Client: The target is the transcriptional regulator MraZ from Chitinophagaceae: MASVYGEYKVSMDAKGRLLVPADFRKQLPETDVHTYVVKRGLDNCLTLYILSEWEKLSQQLDEMSAFNPKVQKFKRLFLDGINLVEVDSAGRILIPKPLQEFAGLNKEIVFWAQGNKVEIWDKARKEQYIADQQSEEEDLANELFN

The starting minibinder is: SLTDGFTEEDRKMFDLIGDIILAAINSGIKLDKDKSVIVDGKSYNESDLYDLLDEFVDRIDSR

Predicted starting complex, target first:
């Protein structure tokens, strides 16, 4: 089980290609360095799965869905929302245009491995998200202590 | 894509369900009524997972 950690700053080119960080790839089994799974994530970031972890998740959904129509529907939505991306000879992946637009990706990217998943953020958007979260926490704390 | 029309709340529930399943896989835990996993500081057992699945699908189907 690959629990991979790290926050990496990478550049995205005009076509939407970004280099998968070498230090991230070094932590992966050989079988997991060629293809990744990317989808829309929370707070307008992207989620990236290592292929083997996505396959395990997909297999678990198969097992849960055998006689459960609601799990079957969830699984269909889950499979529809993913994009397979292959690493090119230069070590880059191409982020599909709709996902670039969803996440507002523009040149400076944060690739954030959190153990069980990776988030891909526009750097400026992540900085704004953090600032907004801090403001919301301060507002909530003020309300609770009055 | 079928997920393009998700509201923020839809996506939150969708991703949480996936995160619970993945957390169980990564922990080697098979969820049941007694076993749970932690996601974002909150505990989820098998019943919680299926309640979330039920609620999520009902939200999607109601539109």

What is the site like?

Consultant: The binder's two helices cover a hydrophobic patch formed by target L57, L61, M64, V71, F74, L77 and F78. Around it lie the target's charged K39, R40, K70, K73, D80 and K117. All structures and outcomes here are computed, not measured. Mutated residues are the binder's, and the partners they touch are the target's.

Client: Take L2H+G18Y. L2, in the N-terminal loop, packs against L77 and D80, with a backbone hydrogen bond to D80. G18, in the first helix, grazes L57 and F74.

Consultant: This is predicted to bind more weakly than the start, which remains the parent. Y18 reaches Y49, L57 and F78, but H2 only brushes D80. Loosening the loop may outweigh the added packing.

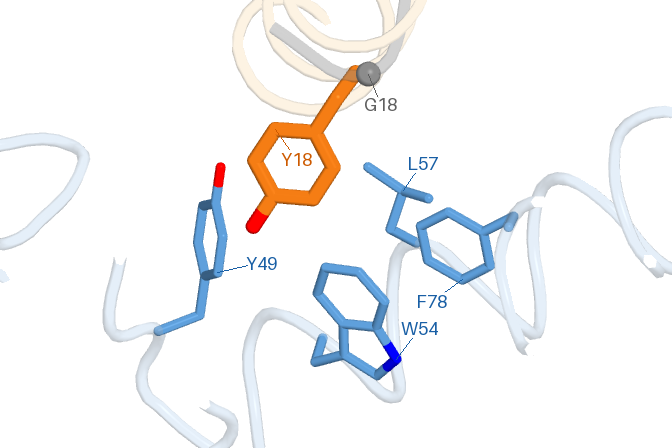
G18Y near target Y49, L57 and F78, with the old side chain gray, the new one orange and target residues blue. Only one of the repeated predictions is pictured each time, with dashes for its possible hydrogen bonds; the description keeps to bonds found in a majority of the models.

Client: What about I17K+N26A in the first helix? I17 rests on F74, and N26 hardly reaches E53.

Consultant: Predicted affinity falls sharply, and the binder cannot be placed reliably. Putting a charge against the hydrophobic patch is the likelier cause.

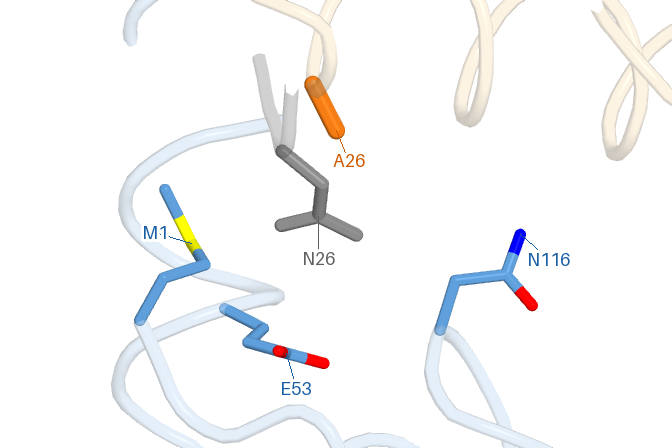
N26A laid onto the parent's pose, near target M1, E53 and N116.

Client: And D4V+G18F? D4, in the loop, forms a salt bridge with R40, while G18 makes little contact.

Consultant: It underperforms in silico. F18 meets Y49, L57, F78 and K117, but the salt bridge and binder L2's hydrogen bond disappear. Again, new packing may not repay a looser loop.

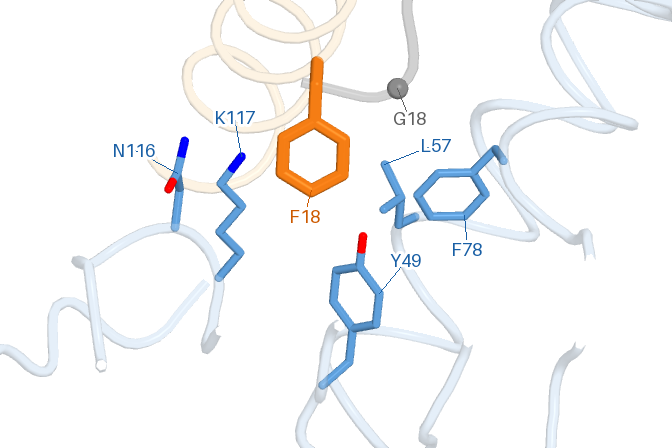
G18F with target Y49, L57, F78 and K117.

Client: G18Y+L22G changes that same glycine and L22, which lies against Y49 one turn along.

Consultant: Predicted affinity is about level, so the parent stays. Y18 takes over Y49, packs on L57 and F78, and hydrogen-bonds to the N116 backbone. Removing the leucine may make room for the ring, though some loop contacts go.

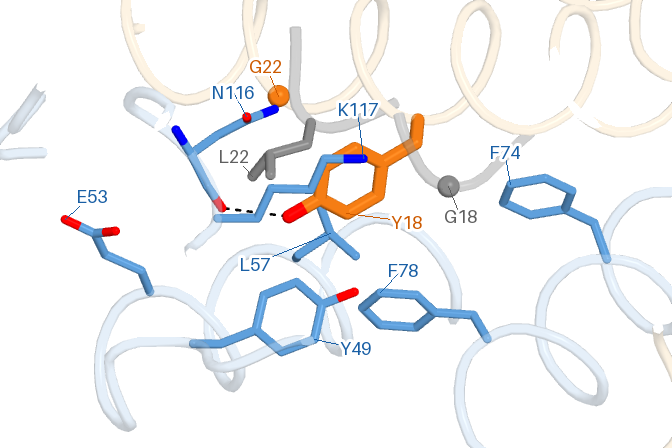
G18Y+L22G near target Y49, L57, F78 and N116.

Client: How does F6M+R11E fare? F6, in the loop, skims L77. R11, in the first helix, packs against R40 despite their shared charge.

Consultant: Predicted affinity is lower. M6 finds no lasting partner, and E11 only grazes G41 and L42. Lost packing seems to count for more than relieved repulsion.

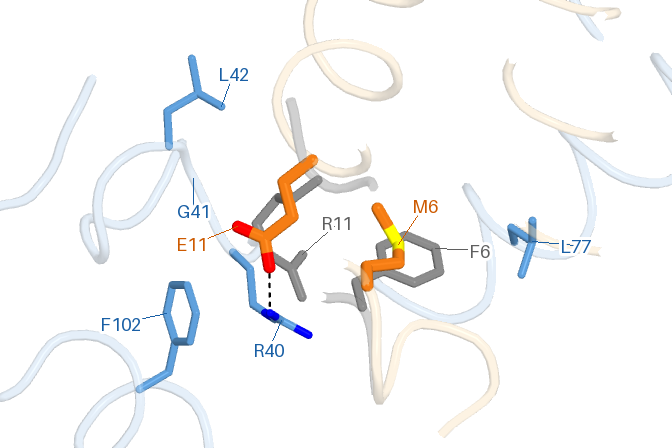
F6M+R11E near target R40, G41, L42 and L77.

Client: L22R+L53G replaces the leucine on Y49 and a second-helix leucine on F74.

Consultant: It is predicted to bind far more weakly, with no dependable pose. Glycine removes packing and may destabilize the helix, while arginine adds charge near K117. Either could be responsible.

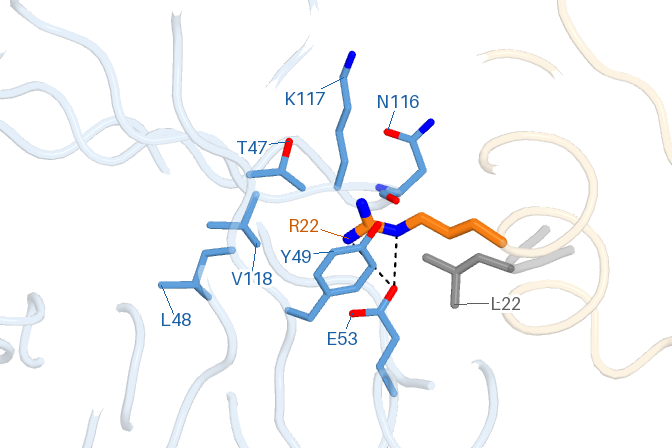
L22R near target Y49, E53 and K117.

Client: Next is R11E+I60T. R11 lies against R40, and I60, late in the second helix, brushes K73 and L77.

Consultant: This underperforms in silico. E11 now forms a salt bridge with R40, T60 grazes only L77, and binder I21 loses L57. Evidently a new charge pair need not improve the whole interface.

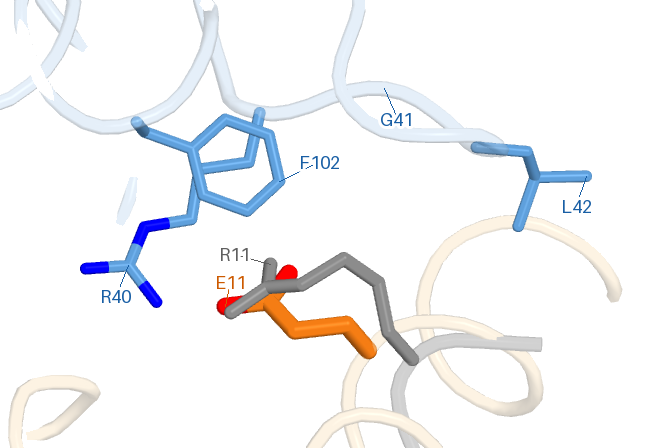
R11E with target R40, G41, L42 and F102.

Client: In L2E+F56H, L2 holds L77 and D80, and F56, in the second helix, covers F74 and L77.

Consultant: Predicted affinity falls steeply. Neither replacement keeps a steady contact, and binder S1 and D4 lose their polar links. Glutamate probably repels D80, and histidine suits the greasy patch less than phenylalanine.

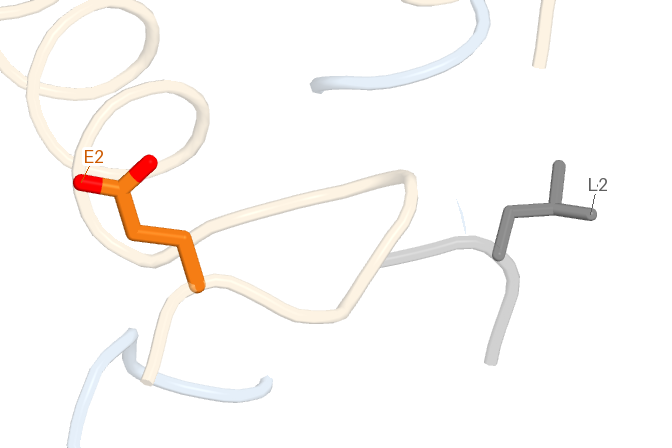
L2E, with the old binder laid onto the new pose and no target residue close enough to draw.

Client: F14Y+I21A alters the first helix, where F14 contacts F74, L77 and F78, and I21 contacts L57, Q60, L61 and M64.

Consultant: Predicted affinity is much lower. Y14 hydrogen-bonds to the F78 backbone but gives up L77, and A21 scarcely reaches L57 and Q60. The space left by isoleucine is probably costly.

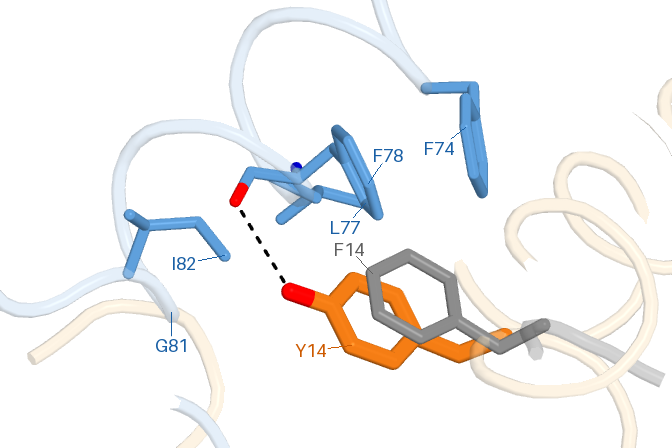
F14Y beside target F74, L77 and F78.

Client: What of L2P+Y50K? L2 sits on L77 and D80, and Y50, in the second helix, on M64 and V71.

Consultant: It is predicted to bind more weakly. P2 keeps the packing without the backbone hydrogen bond, and K50 has no stable partner. Both losses plausibly contribute.

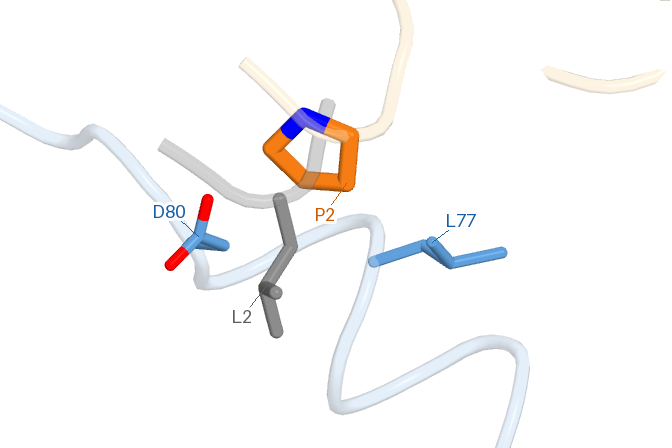
L2P with target L77 and D80.

Client: Consider G18A+N26D. G18 is just within reach of L57 and F74, and N26 of E53.

Consultant: This outperforms the start in silico and becomes the parent. A18 also brushes F78, and D26 hydrogen-bonds to N116 despite the nearby negative E53. Alanine may steady the helix without crowding, though the mutations' effects cannot be separated.

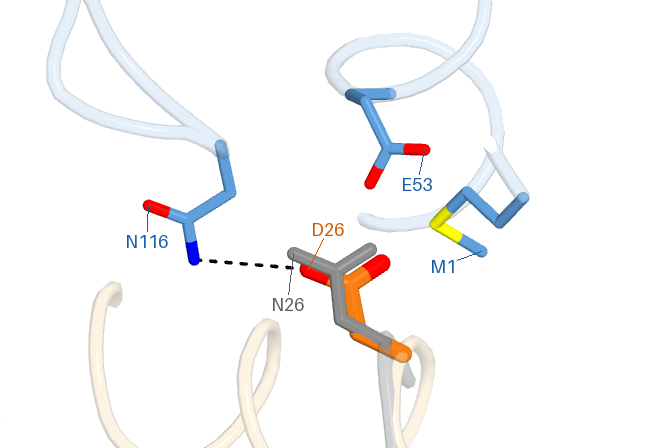
N26D near target M1, E53 and N116.

Client: D4Q+I21F changes the partner of R40 and the isoleucine among L57, Q60, L61 and M64.

Consultant: Predicted affinity falls. F21 keeps those neighbors and adds F74, but Q4 loses the salt bridge and binder S1 releases D80. The loop may be the problem, or the ring may fit less well.

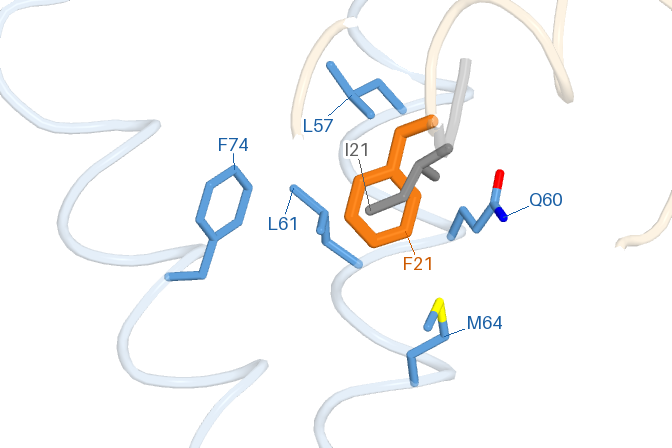
I21F among target L57, Q60, L61, M64 and F74.

Client: And L2F+R11E? L2 still holds L77 and D80, while R11 now packs against R40, G41, L42 and F102.

Consultant: It underperforms by a wide margin in silico. F2 makes no lasting contact, and E11 merely skims G41 and L42. Hydrophobicity alone seems insufficient at position 2, and arginine's reach is lost too.

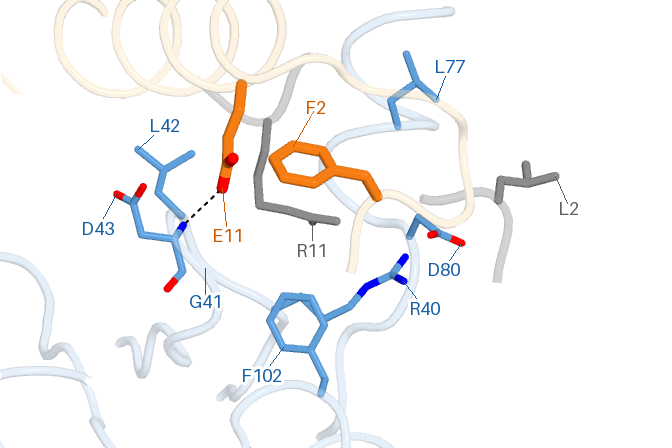
L2F+R11E near target R40, L42, L77, D80 and F102.

Client: In D15Y+L53I, first-helix D15 has a salt bridge with K39, and L53 rests on F74.

Consultant: Predicted affinity rises, making this the parent. Y15 spreads over G41, L42, T47 and Y49 and hydrogen-bonds to the R40 backbone. I53 adds K70 and V71, and binder T3 engages D80. Broader packing probably offsets the missing bridge.

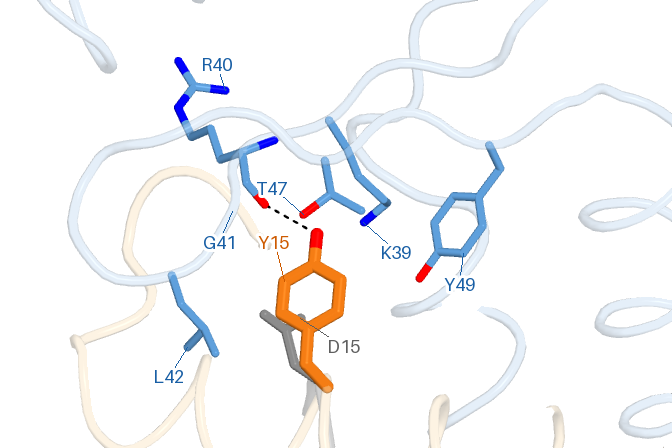
D15Y with target K39, R40, L42, T47 and Y49.

Client: F14M+Y15E replaces that tyrosine on G41, L42, T47 and Y49, along with F14, now against K39, F74 and F78.

Consultant: It is predicted to bind more tightly and is carried forward. M14 keeps F74 and F78, E15 restores the K39 bridge while touching L42, and binder A18 settles onto F78. Flexible methionine may allow a closer fit, but neither mutation is tested alone.

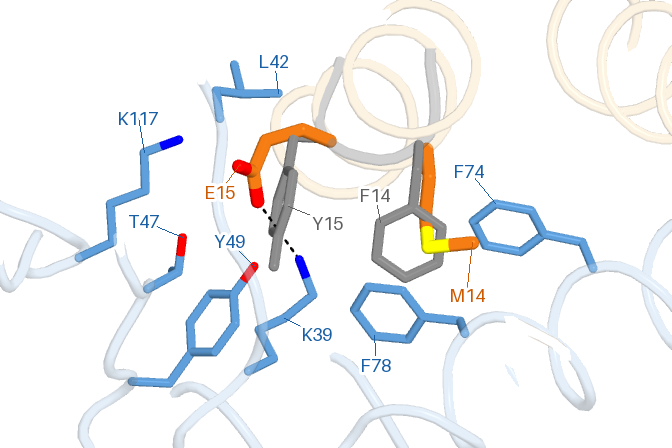
F14M+Y15E near target K39, L42, F74 and F78.

Client: What about R11K+I53Y? R11 contacts R40 and F102, and I53 contacts K70 and V71.

Consultant: Predicted affinity barely moves, and the parent stands. K11 only grazes L42, while Y53 covers M64, V71 and F74 as binder Y50 loses M64. Gains and losses may cancel.

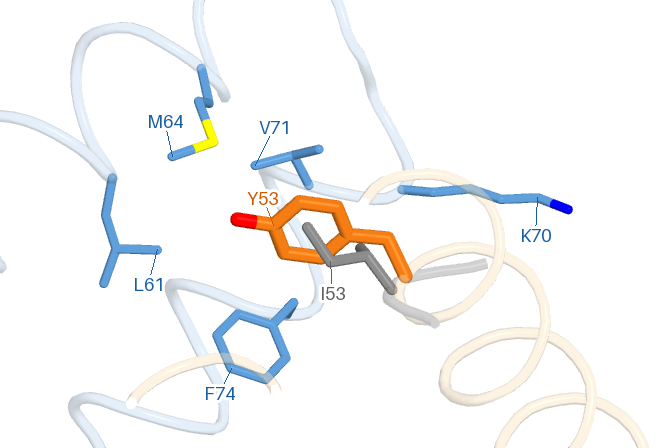
I53Y with target M64, K70, V71 and F74.

Client: R11Q+M14Y changes the arginine on R40 and F102 and the methionine on F74 and F78.

Consultant: Predicted affinity is lower. Q11 shifts to L42, Y14 keeps methionine's partners, and binder T3 and F6 leave L77. Both designs with Y14 lose L77 contacts, so its hydroxyl may fit poorly, though it never appears alone.

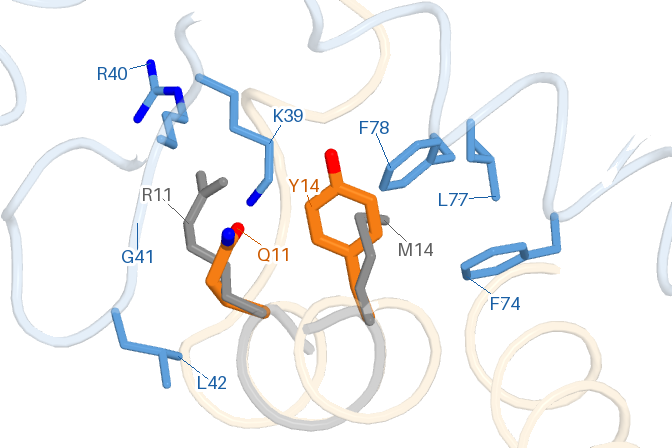
R11Q+M14Y near target R40, L42, F74 and F78.

Client: In S1P+E15R, S1 hydrogen-bonds to D80, and E15 pairs with K39 and touches L42.

Consultant: It roughly matches the parent in silico and is not kept. P1 rests on G81, while R15 retains L42 and forms a salt bridge with E119, close to the positive K117. Either charge can apparently find a partner here.

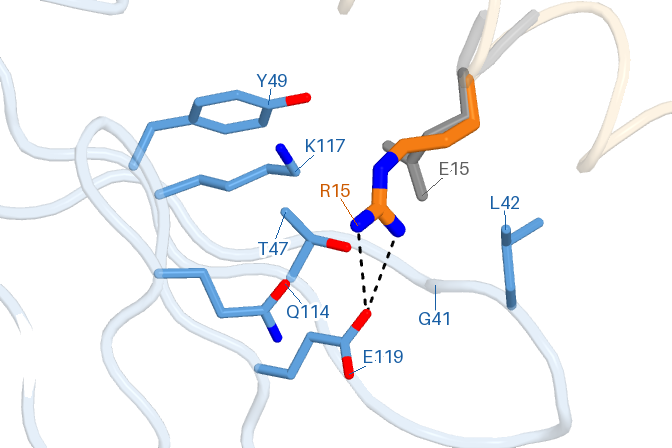
E15R with target L42, K117 and E119.

Client: And R11H+D26M? R11 packs against R40 and F102, and D26 sits near the like-charged E53.

Consultant: Predicted affinity is essentially unchanged, so the parent stays. H11 packs against and hydrogen-bonds to R40, and M26 touches M1 and N116. Losing binder D4's salt bridge may offset those gains.

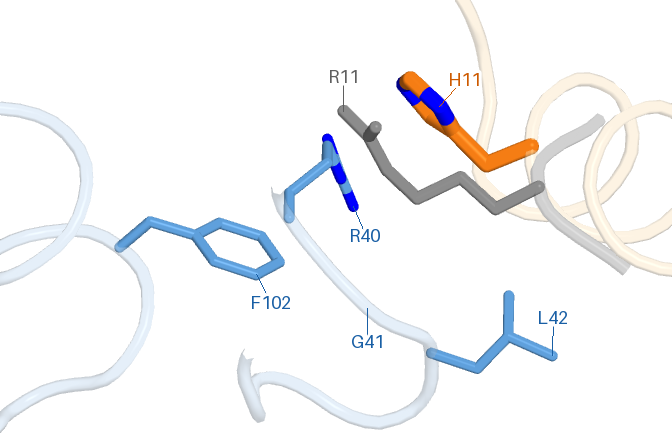
R11H with target R40, G41, L42 and F102.

Client: Which design is best overall?

Consultant: The one carrying F14M+D15E+G18A+N26D+L53I relative to the start. It is predicted to bind far more tightly, with a confidently modelled interface: SLTDGFTEEDRKMMELIADIILAAIDSGIKLDKDKSVIVDGKSYNESDLYDLIDEFVDRIDSR

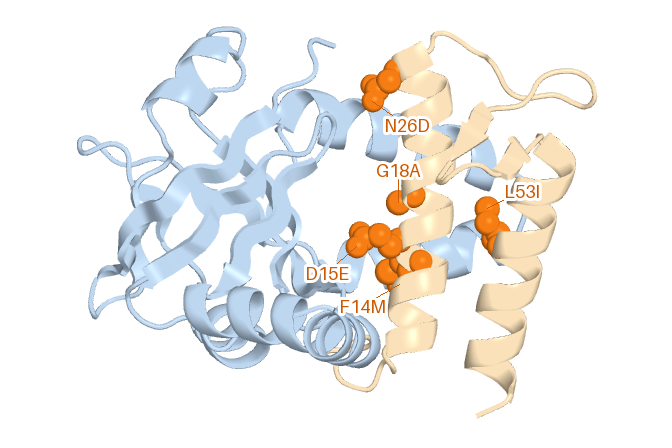
The final complex, with the target pale blue, the binder pale orange and side chains differing from the start as orange spheres.

Client: So what does this target want?

Consultant: Mutations came in pairs, so single-position preferences are inferences. The predictions favor hydrophobic coverage of the target patch from L57 to F78, using binder M14, I17, I21, Y50, I53 and F56, with a small alanine at 18 beside L22. They also favor a loop held on target L77 and D80 by binder L2 and T3.

At the rim, they favor acidic binder residues 4, 15, 19, 58 and 61 facing target R40, K39, K117, K70 and K73, respectively. Binder positions 15 and 26 look tolerant, and 11 accepts arginine, lysine or histidine.

They disfavor replacing binder L2 or D4, glutamate at 11, tyrosine at 14, shrinking 21 or 53, and charged or polar side chains at 17, 50 or 56.